The target is a DC-UbP/UBTD2 N-terminal domain-containing protein from Viridiplantae.

Target sequence: MGCAGSTPAKGDGNVKKIRKPKPWKHPQPITKSQLVQMREEFWDTAPHYGGRKEIWDALRAASEADLTLAQAIVDSAGVIVQNADLTICYDERGAKYELPKYVLSEPTNIIRDS

Starting antibody Fv, numbered sequentially along each chain: VH: DVQLQESGPGLVKPSQSLSLTCSVTGYSITSGAYFNWIRQFPGNKLEWMGYIFFGVLISYNPSLKNRVSITRDTSKNQFFLKLNSVTAEDTARYYCTREKRGKAYWGQGTLVTVSA VL: DIVMTQSQKFMSTSVGDRVSITCKASQNINNELAWYQQKPGQSPKLLIYSASNRFTGVPDRFTGSGSGTDFTLTINNMKSEDLADYFCQQDFSSPTTFGAGTKLELK

The predicted pose of the binder on its target:
């Protein structure tokens, strides 16, 4: 089980600098194919339980982008970052968006398929 | 304000690929709007083909499976449609659109005919 | 896929009439429905978004109503320029899907 949570970003502005999650282990080793399937399932189901589709799509876009672009997406979409690793975010209406680490980075114990 | 214009060959032979360009003015294609490809068949049926969002997130209609691809060129503020292995059933008017929070702008559309 | 059904393919009407066009979704789509107008040789033009909000420049004689699965576009005081095809579209679930359309004709 990887470490949860992260320290807040810079205290010099209104927008936190984001980063990748710290290295973490999945409770059991998984293959890249399994990781992809888990990510697809998350993105297909999480929006049905709350929040706005546009914010969910922005977070998905950020998770697929490099860090510089991900920062720009988060800032442009008006996402309020609680955890710098994007595991907890809010929108301006107060809806909460929780992202598991597996959609944001690979676990250290991933099994390579080939 | 926001304008979209489709361009590309109007005639494509069966089994080849259809390639179209959408040129966008008045709004950046890397901003937080959905940029779509939608086609309209003879008989007026409309089918969503896919979108690009923030210039990064791409989604396709499953009915087109792996025949469709959407790409972009951010420096020209253009995005592209490629549809592989076309048949006469792909004959349609192809539109690009911009949609944000339910508000939508459509291009004029370009007719693509698939014929031997 | 969510199927959008417009059971009225053709509707005959007269100038000045109140016309109601219906659209039914195969499952709940909340209020995520749009109405489009299309005249021959033109691209579809957005009339109503989010079930009831008129798009910019759309006359107030066009109103949208409904939620869930049953939706209605109403044209009060129908004018000759309103003769067109009308389509509904859901944007609740991917892929976004359209109704088959309803054509308004003069009696």
């Amino acid at each position: 089980m990887g470490c949860a949570g992260s320290t807040p970003a810079k205290g010099d502005g209104n927008v936190k600098k984001i980063r990748k999650p710290k290295p973490w282990k999945h409770p059991q080793p998984i293959t890249k194919s399994q990781l992809v399937q888990m990510r697809e399932e998350f993105w297909d189901t999480a929006p049905h339980y709350g929040g706005r589709k546009e914010i969910w799509d922005a977070l998905r876009a950020a998770s697929e982008a490099d860090l510089t672009l991900a920062q720009a997406i988060v800032d442009s979409a008006g996402v309020i970052v609680q955890n710098a690793d994007l595991t907890i975010c809010y929108d301006e209406r107060g809806a909460k968006y929780e992202l598991p680490k597996y959609v944001l980075s690979e676990p250290t114990n991933i099994i390579r398929d080939s | 304000d926001v304008q979209l214009q489709e361009s590309g060959p109007g005639l494509v032979k069966p089994s080849q690929s259809l390639s179209l360009t959408c040129s966008v003015t008045g709004y950046s294609i890397t901003s937080g709007a959905y940029f779509n490809w939608i086609r309209q068949f003879p008989g007026n049926k409309l089918e969503w083909m896919g979108y690009i969002f923030f210039g990064v997130l791409i989604s396709y209609n499953p009915s087109l499976k792996n025949r469709v691809s959407i790409t972009r060129d951010t420096s020209k503020n253009q995005f592209f449609l490629k549809l592989n292995s076309v048949t006469a059933e792909d004959t349609a008017r192809y539109y690009c659109t911009r949609e944000k929070r339910g508000k939508a702008y459509w291009g004029q559309g370009t007719l693509v005919t698939v014929s031997a | 896929d969510i199927v959008m059904t417009q059971s009225q393919k053709f509707m005959s009407t007269s100038v000045g009439d109140r016309v109601s066009i219906t659209c039914k979704a195969s499952q709940n789509i909340n209020n995520e429905l749009a109405w489009y107008q299309q005249k021959p040789g033109q691209s579809p033009k957005l009339l109503i978004y989010s079930a009831s909000n008129r798009f910019t420049g759309v006359p107030d004689r066009f109103t949208g109503s409904g939620s869930g699965t049953d939706f209605t576009l109403t044209i009060n005081n129908m004018k000759s320029e309103d003769l067109a095809d009308y389509f509904c579209q859901q944007d609740f679930s991917s892929p976004t899907t359209f109704g088959a359309g309803t054509k308004l004709e003069l009696k």

All structures and binding changes described here are computed predictions, not laboratory measurements.

## Design 1: heavy 53 and 57

Under heavy p.Phe53Arg/p.Leu57Tyr, predicted affinity for the target falls far below that of the starting design, which remains the incumbent. Both positions lie in CDR-H2. Originally, heavy Phe53 packs against target Asp57, while heavy Leu57 covers target Asp57, Arg60 and Ala61 along a helix. The variant cannot be placed with confidence. Trading these nonpolar residues for a charged one and a bulkier one may spoil the fit, though their effects cannot be separated.

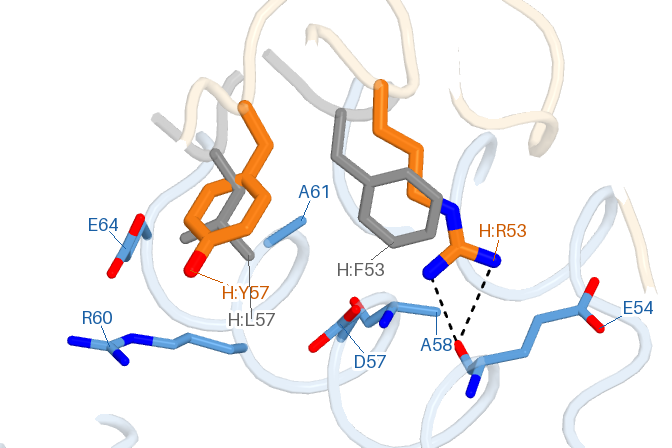
Heavy p.Phe53Arg/p.Leu57Tyr is shown with target Asp57, Arg60 and Ala61, with old side chains in gray, new ones in orange and target residues in blue. Dashes in these pictures mark polar contacts in a single prediction; a bond that most other predictions lack is treated as absent in the text.

## Design 2: heavy 32

The heavy p.Gly32Leu variant's affinity is estimated to be far lower than the incumbent's. Heavy Gly32, in CDR-H1, only grazes target Glu54, and no reliable pose emerges with leucine there. Glycine takes little room and permits unusual backbone angles, so the loop may depend on it for its shape.

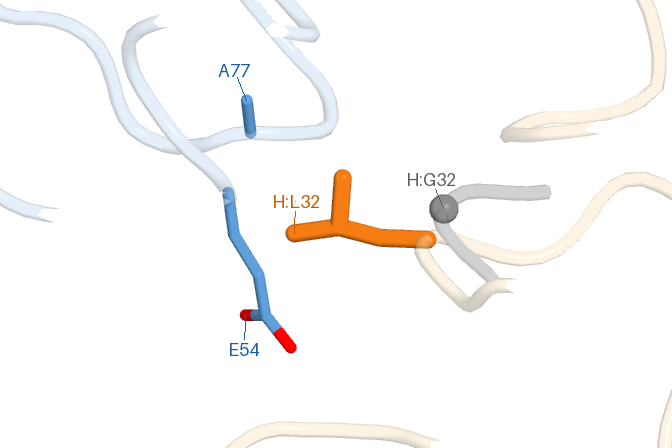
Heavy p.Gly32Leu is shown with target Glu54 and Ala77.

## Design 3: heavy 34 and 57

In predicted binding, heavy p.Tyr34Lys/p.Leu57Asp underperforms the incumbent by a wide margin. Heavy Tyr34, in CDR-H1, hydrogen-bonds to target Lys53 and Asp57 and also packs against the latter. The variant has no dependable pose. Lysine lacks the ring and hydroxyl behind those contacts, while aspartate replaces the nonpolar heavy Leu57 with a negative charge near target Asp57. Either mutation could be responsible.

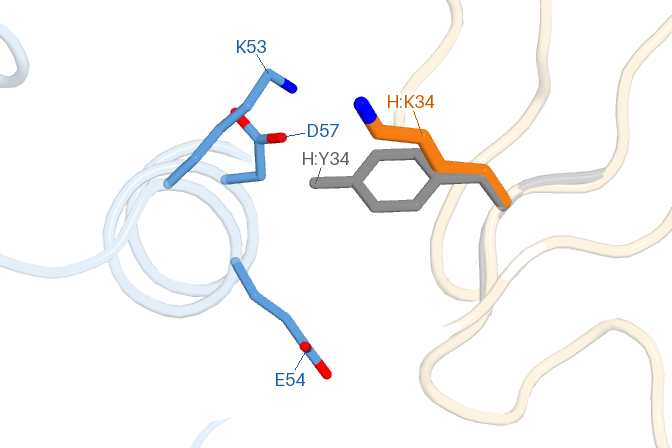
Heavy p.Tyr34Lys is shown with target Lys53, Glu54 and Asp57, the variant laid onto the earlier design's pose.

## Design 4: heavy 31 and light 91

The combination of heavy p.Ser31Asp and light p.Asp91Tyr is predicted to help binding, and it becomes the incumbent, with both mutations carried forward. Heavy position 31, in CDR-H1, makes no consistent target contact before or after. Light position 91, in CDR-L3, goes from no stable contact to brushing target Lys53.

The clearer changes occur elsewhere: heavy Tyr51 gains a hydrogen bond to target Asp57, and heavy Arg101 now packs against target Glu54, its salt-bridge partner. The benefit may therefore be indirect, and neither mutation can be credited alone.

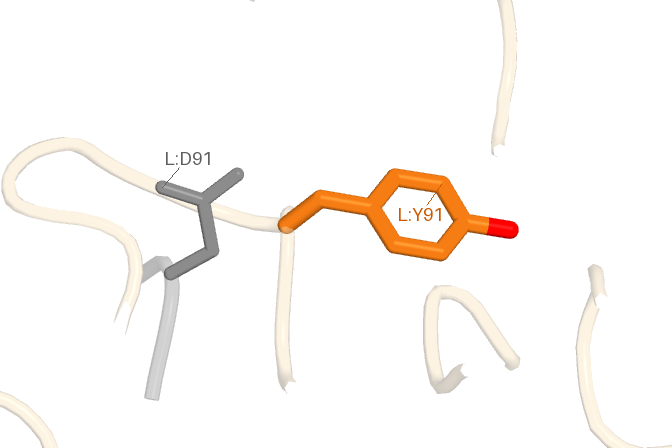
Light p.Asp91Tyr is shown, with no target residue close enough to be drawn.

## Design 5: heavy 34

Under heavy p.Tyr34Met, predicted affinity drops steeply from the incumbent's level, and the complex is no longer modelled with confidence. Methionine retains hydrophobic bulk but cannot reproduce the hydroxyl's hydrogen bonds to target Lys53 and Asp57. This single mutation suggests that the site needs tyrosine's combination of a flat ring and a polar tip.

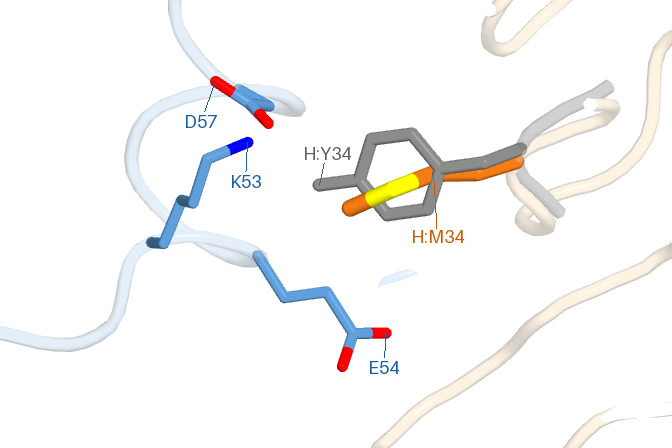
Heavy p.Tyr34Met is shown with target Lys53, Glu54 and Asp57.

## Design 6: heavy 57

The estimated affinity of heavy p.Leu57Lys is much lower than the incumbent's. Leucine's packing against target Asp57, Arg60 and Ala61 gives way to an uncertain pose. Although two of those residues are charged, their carbon atoms join the alanine in offering a surface for nonpolar packing. A flexible lysine probably covers it poorly, and may also be repelled by target Arg60.

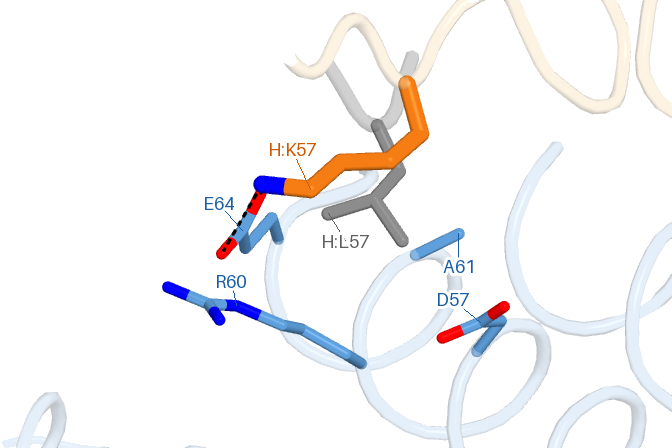
Heavy p.Leu57Lys is shown with target Asp57, Arg60, Ala61 and Glu64.

## Design 7: heavy 51 and 54

The modelled binding of heavy p.Tyr51Asn/p.Phe54His parallels that of the incumbent, which stays in place. Both mutations are in CDR-H2. Asparagine loses heavy Tyr51's hydrogen bond to target Asp57 and finds no lasting replacement. Heavy Phe54 packs against target Ile73 and Ser76, whereas histidine keeps only Ile73.

The contacts do not explain why these losses cost so little. The heavy Tyr51 bond may be dispensable and a smaller ring adequate at heavy 54, or the mutations may offset each other.

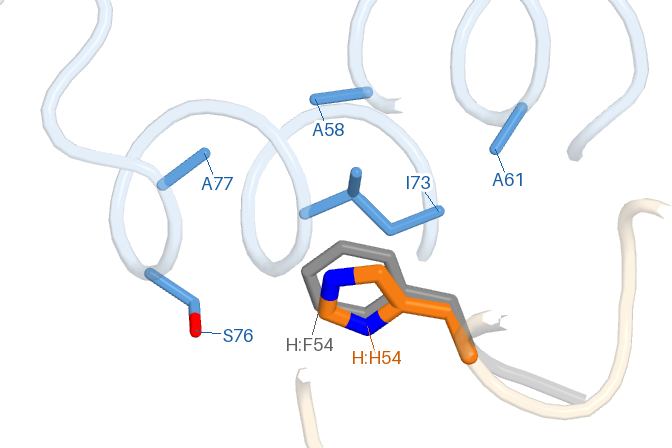
Heavy p.Phe54His is shown with target Ala58, Ala61, Ile73, Ser76 and Ala77.

## Design 8: heavy 32 and 59

Heavy p.Gly32Leu/p.Ser59Tyr is predicted to hurt binding severely relative to the incumbent. Where heavy Gly32 skims target Glu54, leucine packs against target Ser76 and Ala77. Heavy position 59, in CDR-H2, goes from no regular contact to a faint one with target Asp44. Heavy Lys100 gains a salt bridge to target Glu54, but heavy Val56 loses its packing on target Leu69.

The altered contacts suggest a shifted, less favorable fit despite the additions. Heavy Leu32 is the likelier culprit, since it also fares badly alone in design 2.

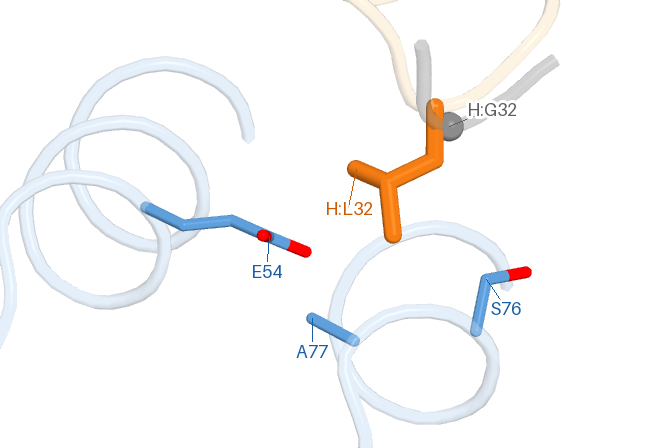
Heavy p.Gly32Leu is shown with target Glu54, Ser76 and Ala77.

## Design 9: heavy 54

Under heavy p.Phe54Tyr, predicted affinity goes up, and the mutation joins those of design 4 in a new incumbent. Phenylalanine packs against target Ile73 and Ser76. Tyrosine keeps that packing, extends it to target Ala58 and Ala61, and hydrogen-bonds to target Ser76 and the backbone of Ala77.

The only chemical difference is a hydroxyl. It probably anchors the ring at the polar edge of an otherwise largely nonpolar patch on the target's helices.

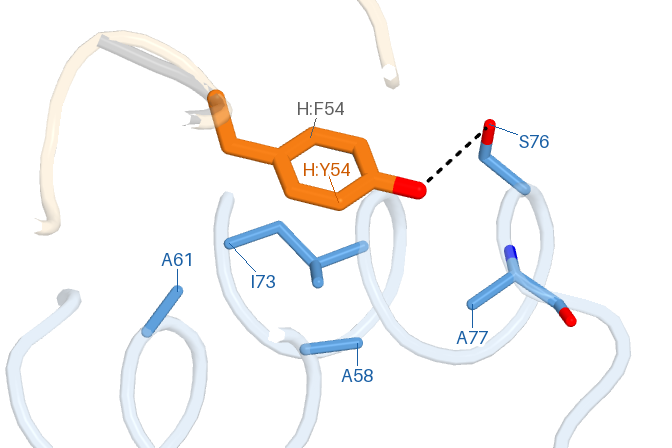
Heavy p.Phe54Tyr is shown with target Ala58, Ala61, Ile73, Ser76 and Ala77.

## Design 10: heavy 54 and 57

For heavy p.Tyr54Asn/p.Leu57Met, affinity is estimated to be far below the incumbent's, and no trustworthy pose is found. Asparagine can form hydrogen bonds but is probably too short to span heavy Tyr54's site from target Ala58 to Ala77. Methionine lacks the branched shape that heavy Leu57 sets against target Asp57, Arg60 and Ala61. How the loss divides between them is unknown.

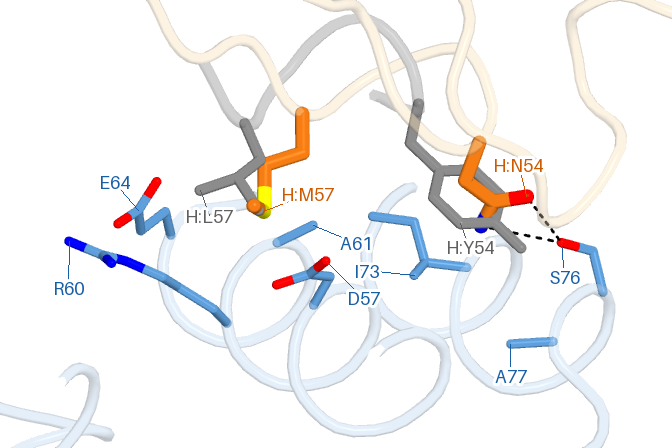
Heavy p.Tyr54Asn/p.Leu57Met is shown with target Asp57, Arg60, Ala61, Ile73, Ser76 and Ala77.

## Design 11: heavy 57

In computed binding, heavy p.Leu57Trp underperforms the incumbent. Tryptophan retains leucine's packing on target Arg60 and Ala61, but gives up target Asp57 and reaches Glu64 instead. The loss is milder than with lysine, which fits a preference for a nonpolar side chain. The large ring nevertheless sits farther along the helix, suggesting that size and shape matter too.

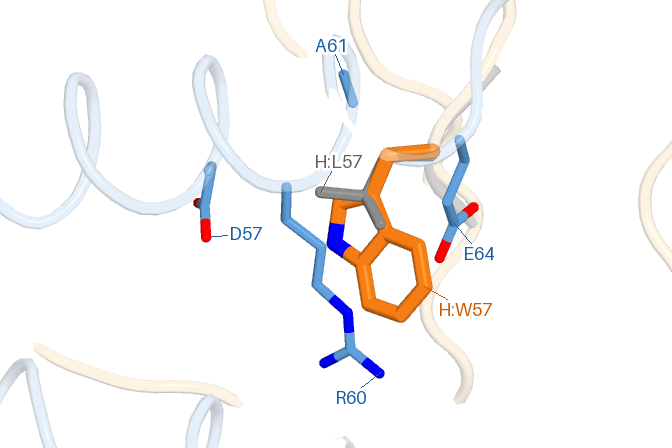
Heavy p.Leu57Trp is shown with target Asp57, Arg60, Ala61 and Glu64.

## Design 12: light 92

Light p.Phe92Asp neither helps nor hurts predicted binding appreciably, so the incumbent is kept. This CDR-L3 position has only marginal contact with target Lys53, as either phenylalanine or aspartate. No salt bridge forms, and the position seems too peripheral for even this large change in chemistry to matter.

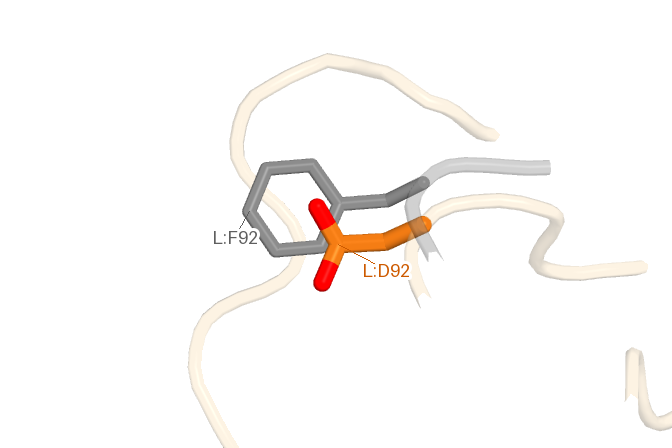
Light p.Phe92Asp is shown, with no target residue near enough to be drawn.

## Design 13: heavy 53 and 101

Under heavy p.Phe53Leu/p.Arg101Tyr, expected affinity goes down relative to the incumbent. Heavy Phe53 packs against target Asp57 and Ala58, but leucine keeps only Asp57. In CDR-H3, heavy Arg101 packs against and forms a salt bridge with target Glu54, while lying near the like-charged target Arg52. Tyrosine packs against both and removes that repulsion, but forfeits the bridge.

Heavy Glu99 and light Glu32 also end up near target Glu54, and heavy Tyr54 loses its packing on target Ser76. Poorer charge pairing and reduced packing could both contribute.

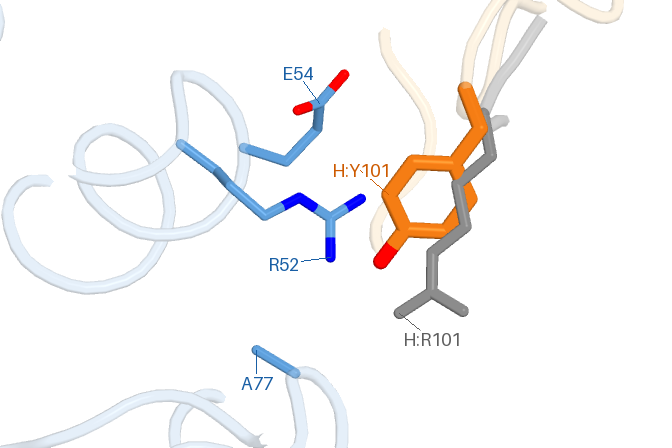
Heavy p.Arg101Tyr is shown with target Arg52, Glu54 and Ala77.

## Design 14: heavy 54 and 101

The heavy p.Tyr54Phe/p.Arg101Gly variant's affinity is estimated to be far lower than the incumbent's. Phenylalanine keeps target Ile73 and Ser76 but loses the hydroxyl's hydrogen bonds and the packing on target Ala58 and Ala61. Glycine replaces arginine's salt bridge and packing at target Glu54 with a backbone hydrogen bond. Heavy Tyr34 gains packing on target Glu54, while heavy Val56 loses target Glu64.

Reversing design 9 presumably explains part of the drop, and removing the arginine may account for the rest.

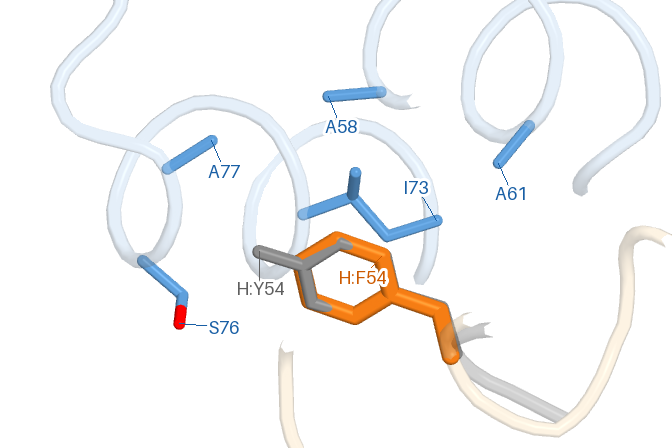
Heavy p.Tyr54Phe is shown with target Ala58, Ala61, Ile73, Ser76 and Ala77.

## Design 15: heavy 51 and light 92

With heavy p.Tyr51Asp and light p.Phe92Leu, modelled binding trails the incumbent's by a large margin. Aspartate loses the hydrogen bond to target Asp57, while light position 92 still just brushes target Lys53. Packing also recedes: heavy Val56 loses target Glu64 and Leu69, and heavy Leu57 loses target Ala61.

Design 7 tolerates a neutral replacement at heavy 51, and design 12 tolerates a change at light 92. A negative charge near target Asp57 is thus a plausible cause, although it is not tested alone.

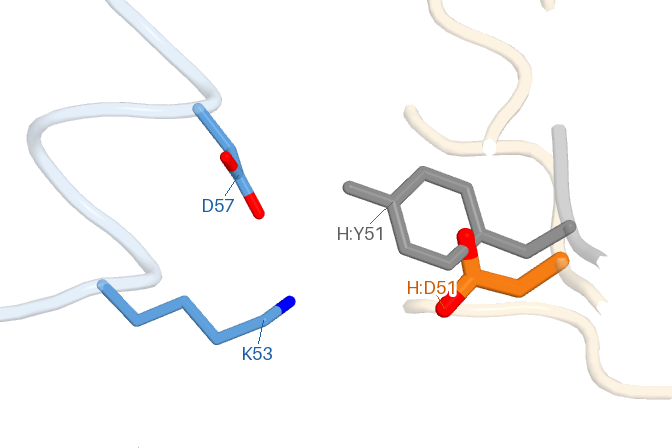
Heavy p.Tyr51Asp is shown with target Lys53 and Asp57.

## Design 16: heavy 54 and 100

Heavy p.Tyr54Phe/p.Lys100Ser is predicted to hurt binding greatly compared with the incumbent. Phenylalanine packs against target Ala58, Ile73 and Ser76, but loses Ala61 and the hydrogen bonds to Ser76 and Ala77. Heavy position 100, in CDR-H3, makes only glancing contact with target Glu54 as either lysine or serine, and heavy Arg101 gains a backbone hydrogen bond to that glutamate.

The missing hydroxyl probably contributes again. Losing a positive charge near target Glu54 may add to the cost, but the contacts do not establish this.

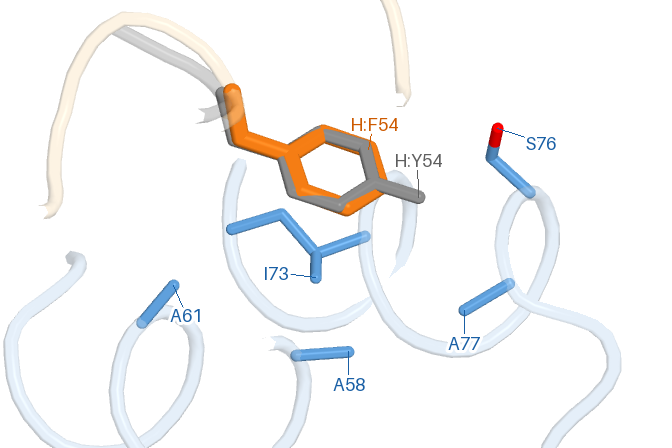
Heavy p.Tyr54Phe is shown with target Ala58, Ile73, Ser76 and Ala77.

## Final design

The best overall is design 9, carrying heavy p.Ser31Asp/p.Phe54Tyr and light p.Asp91Tyr. Its predicted binding is far better than the starting design's, and its interface is modelled with moderate confidence.

Final sequence: VH: DVQLQESGPGLVKPSQSLSLTCSVTGYSITDGAYFNWIRQFPGNKLEWMGYIFYGVLISYNPSLKNRVSITRDTSKNQFFLKLNSVTAEDTARYYCTREKRGKAYWGQGTLVTVSA VL: DIVMTQSQKFMSTSVGDRVSITCKASQNINNELAWYQQKPGQSPKLLIYSASNRFTGVPDRFTGSGSGTDFTLTINNMKSEDLADYFCQQYFSSPTTFGAGTKLELK

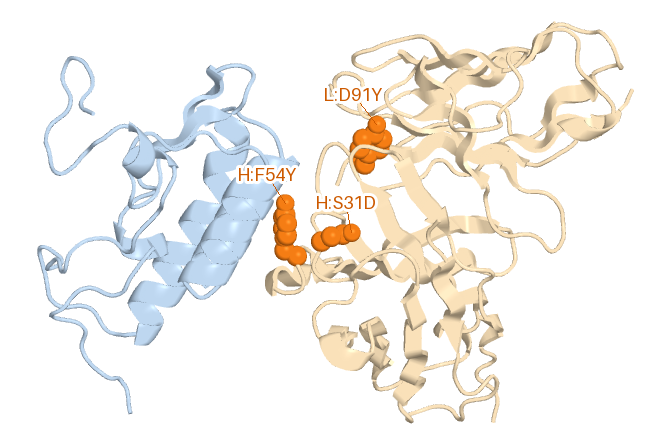
The whole final complex is shown with the target in pale blue, the binder in pale orange and side chains that differ from the start as orange spheres.

## What the target wants

The predictions favor an interface carried by the heavy chain against the target's helices. At heavy 54 they favor tyrosine, which packs on target Ala58, Ala61 and Ile73 while hydrogen-bonding to Ser76 and the Ala77 backbone. Heavy 34 also calls for tyrosine, to engage target Lys53 and Asp57. At heavy 57, leucine is the best of the residues tried against target Asp57, Arg60 and Ala61, with heavy Phe53 and Val56 providing nonpolar packing alongside. Heavy Arg101 supplies a positive partner for target Glu54, though the evidence for it comes from paired mutations.

Heavy Asp31 and light Tyr91 are favored as a pair, while light 92 appears permissive. The predictions argue against leucine in place of heavy Gly32, loss of the tyrosine at heavy 34, and charge or extra bulk at heavy 57. More tentatively, they disfavor an acidic residue at heavy 51 and the removal of positive charge from CDR-H3.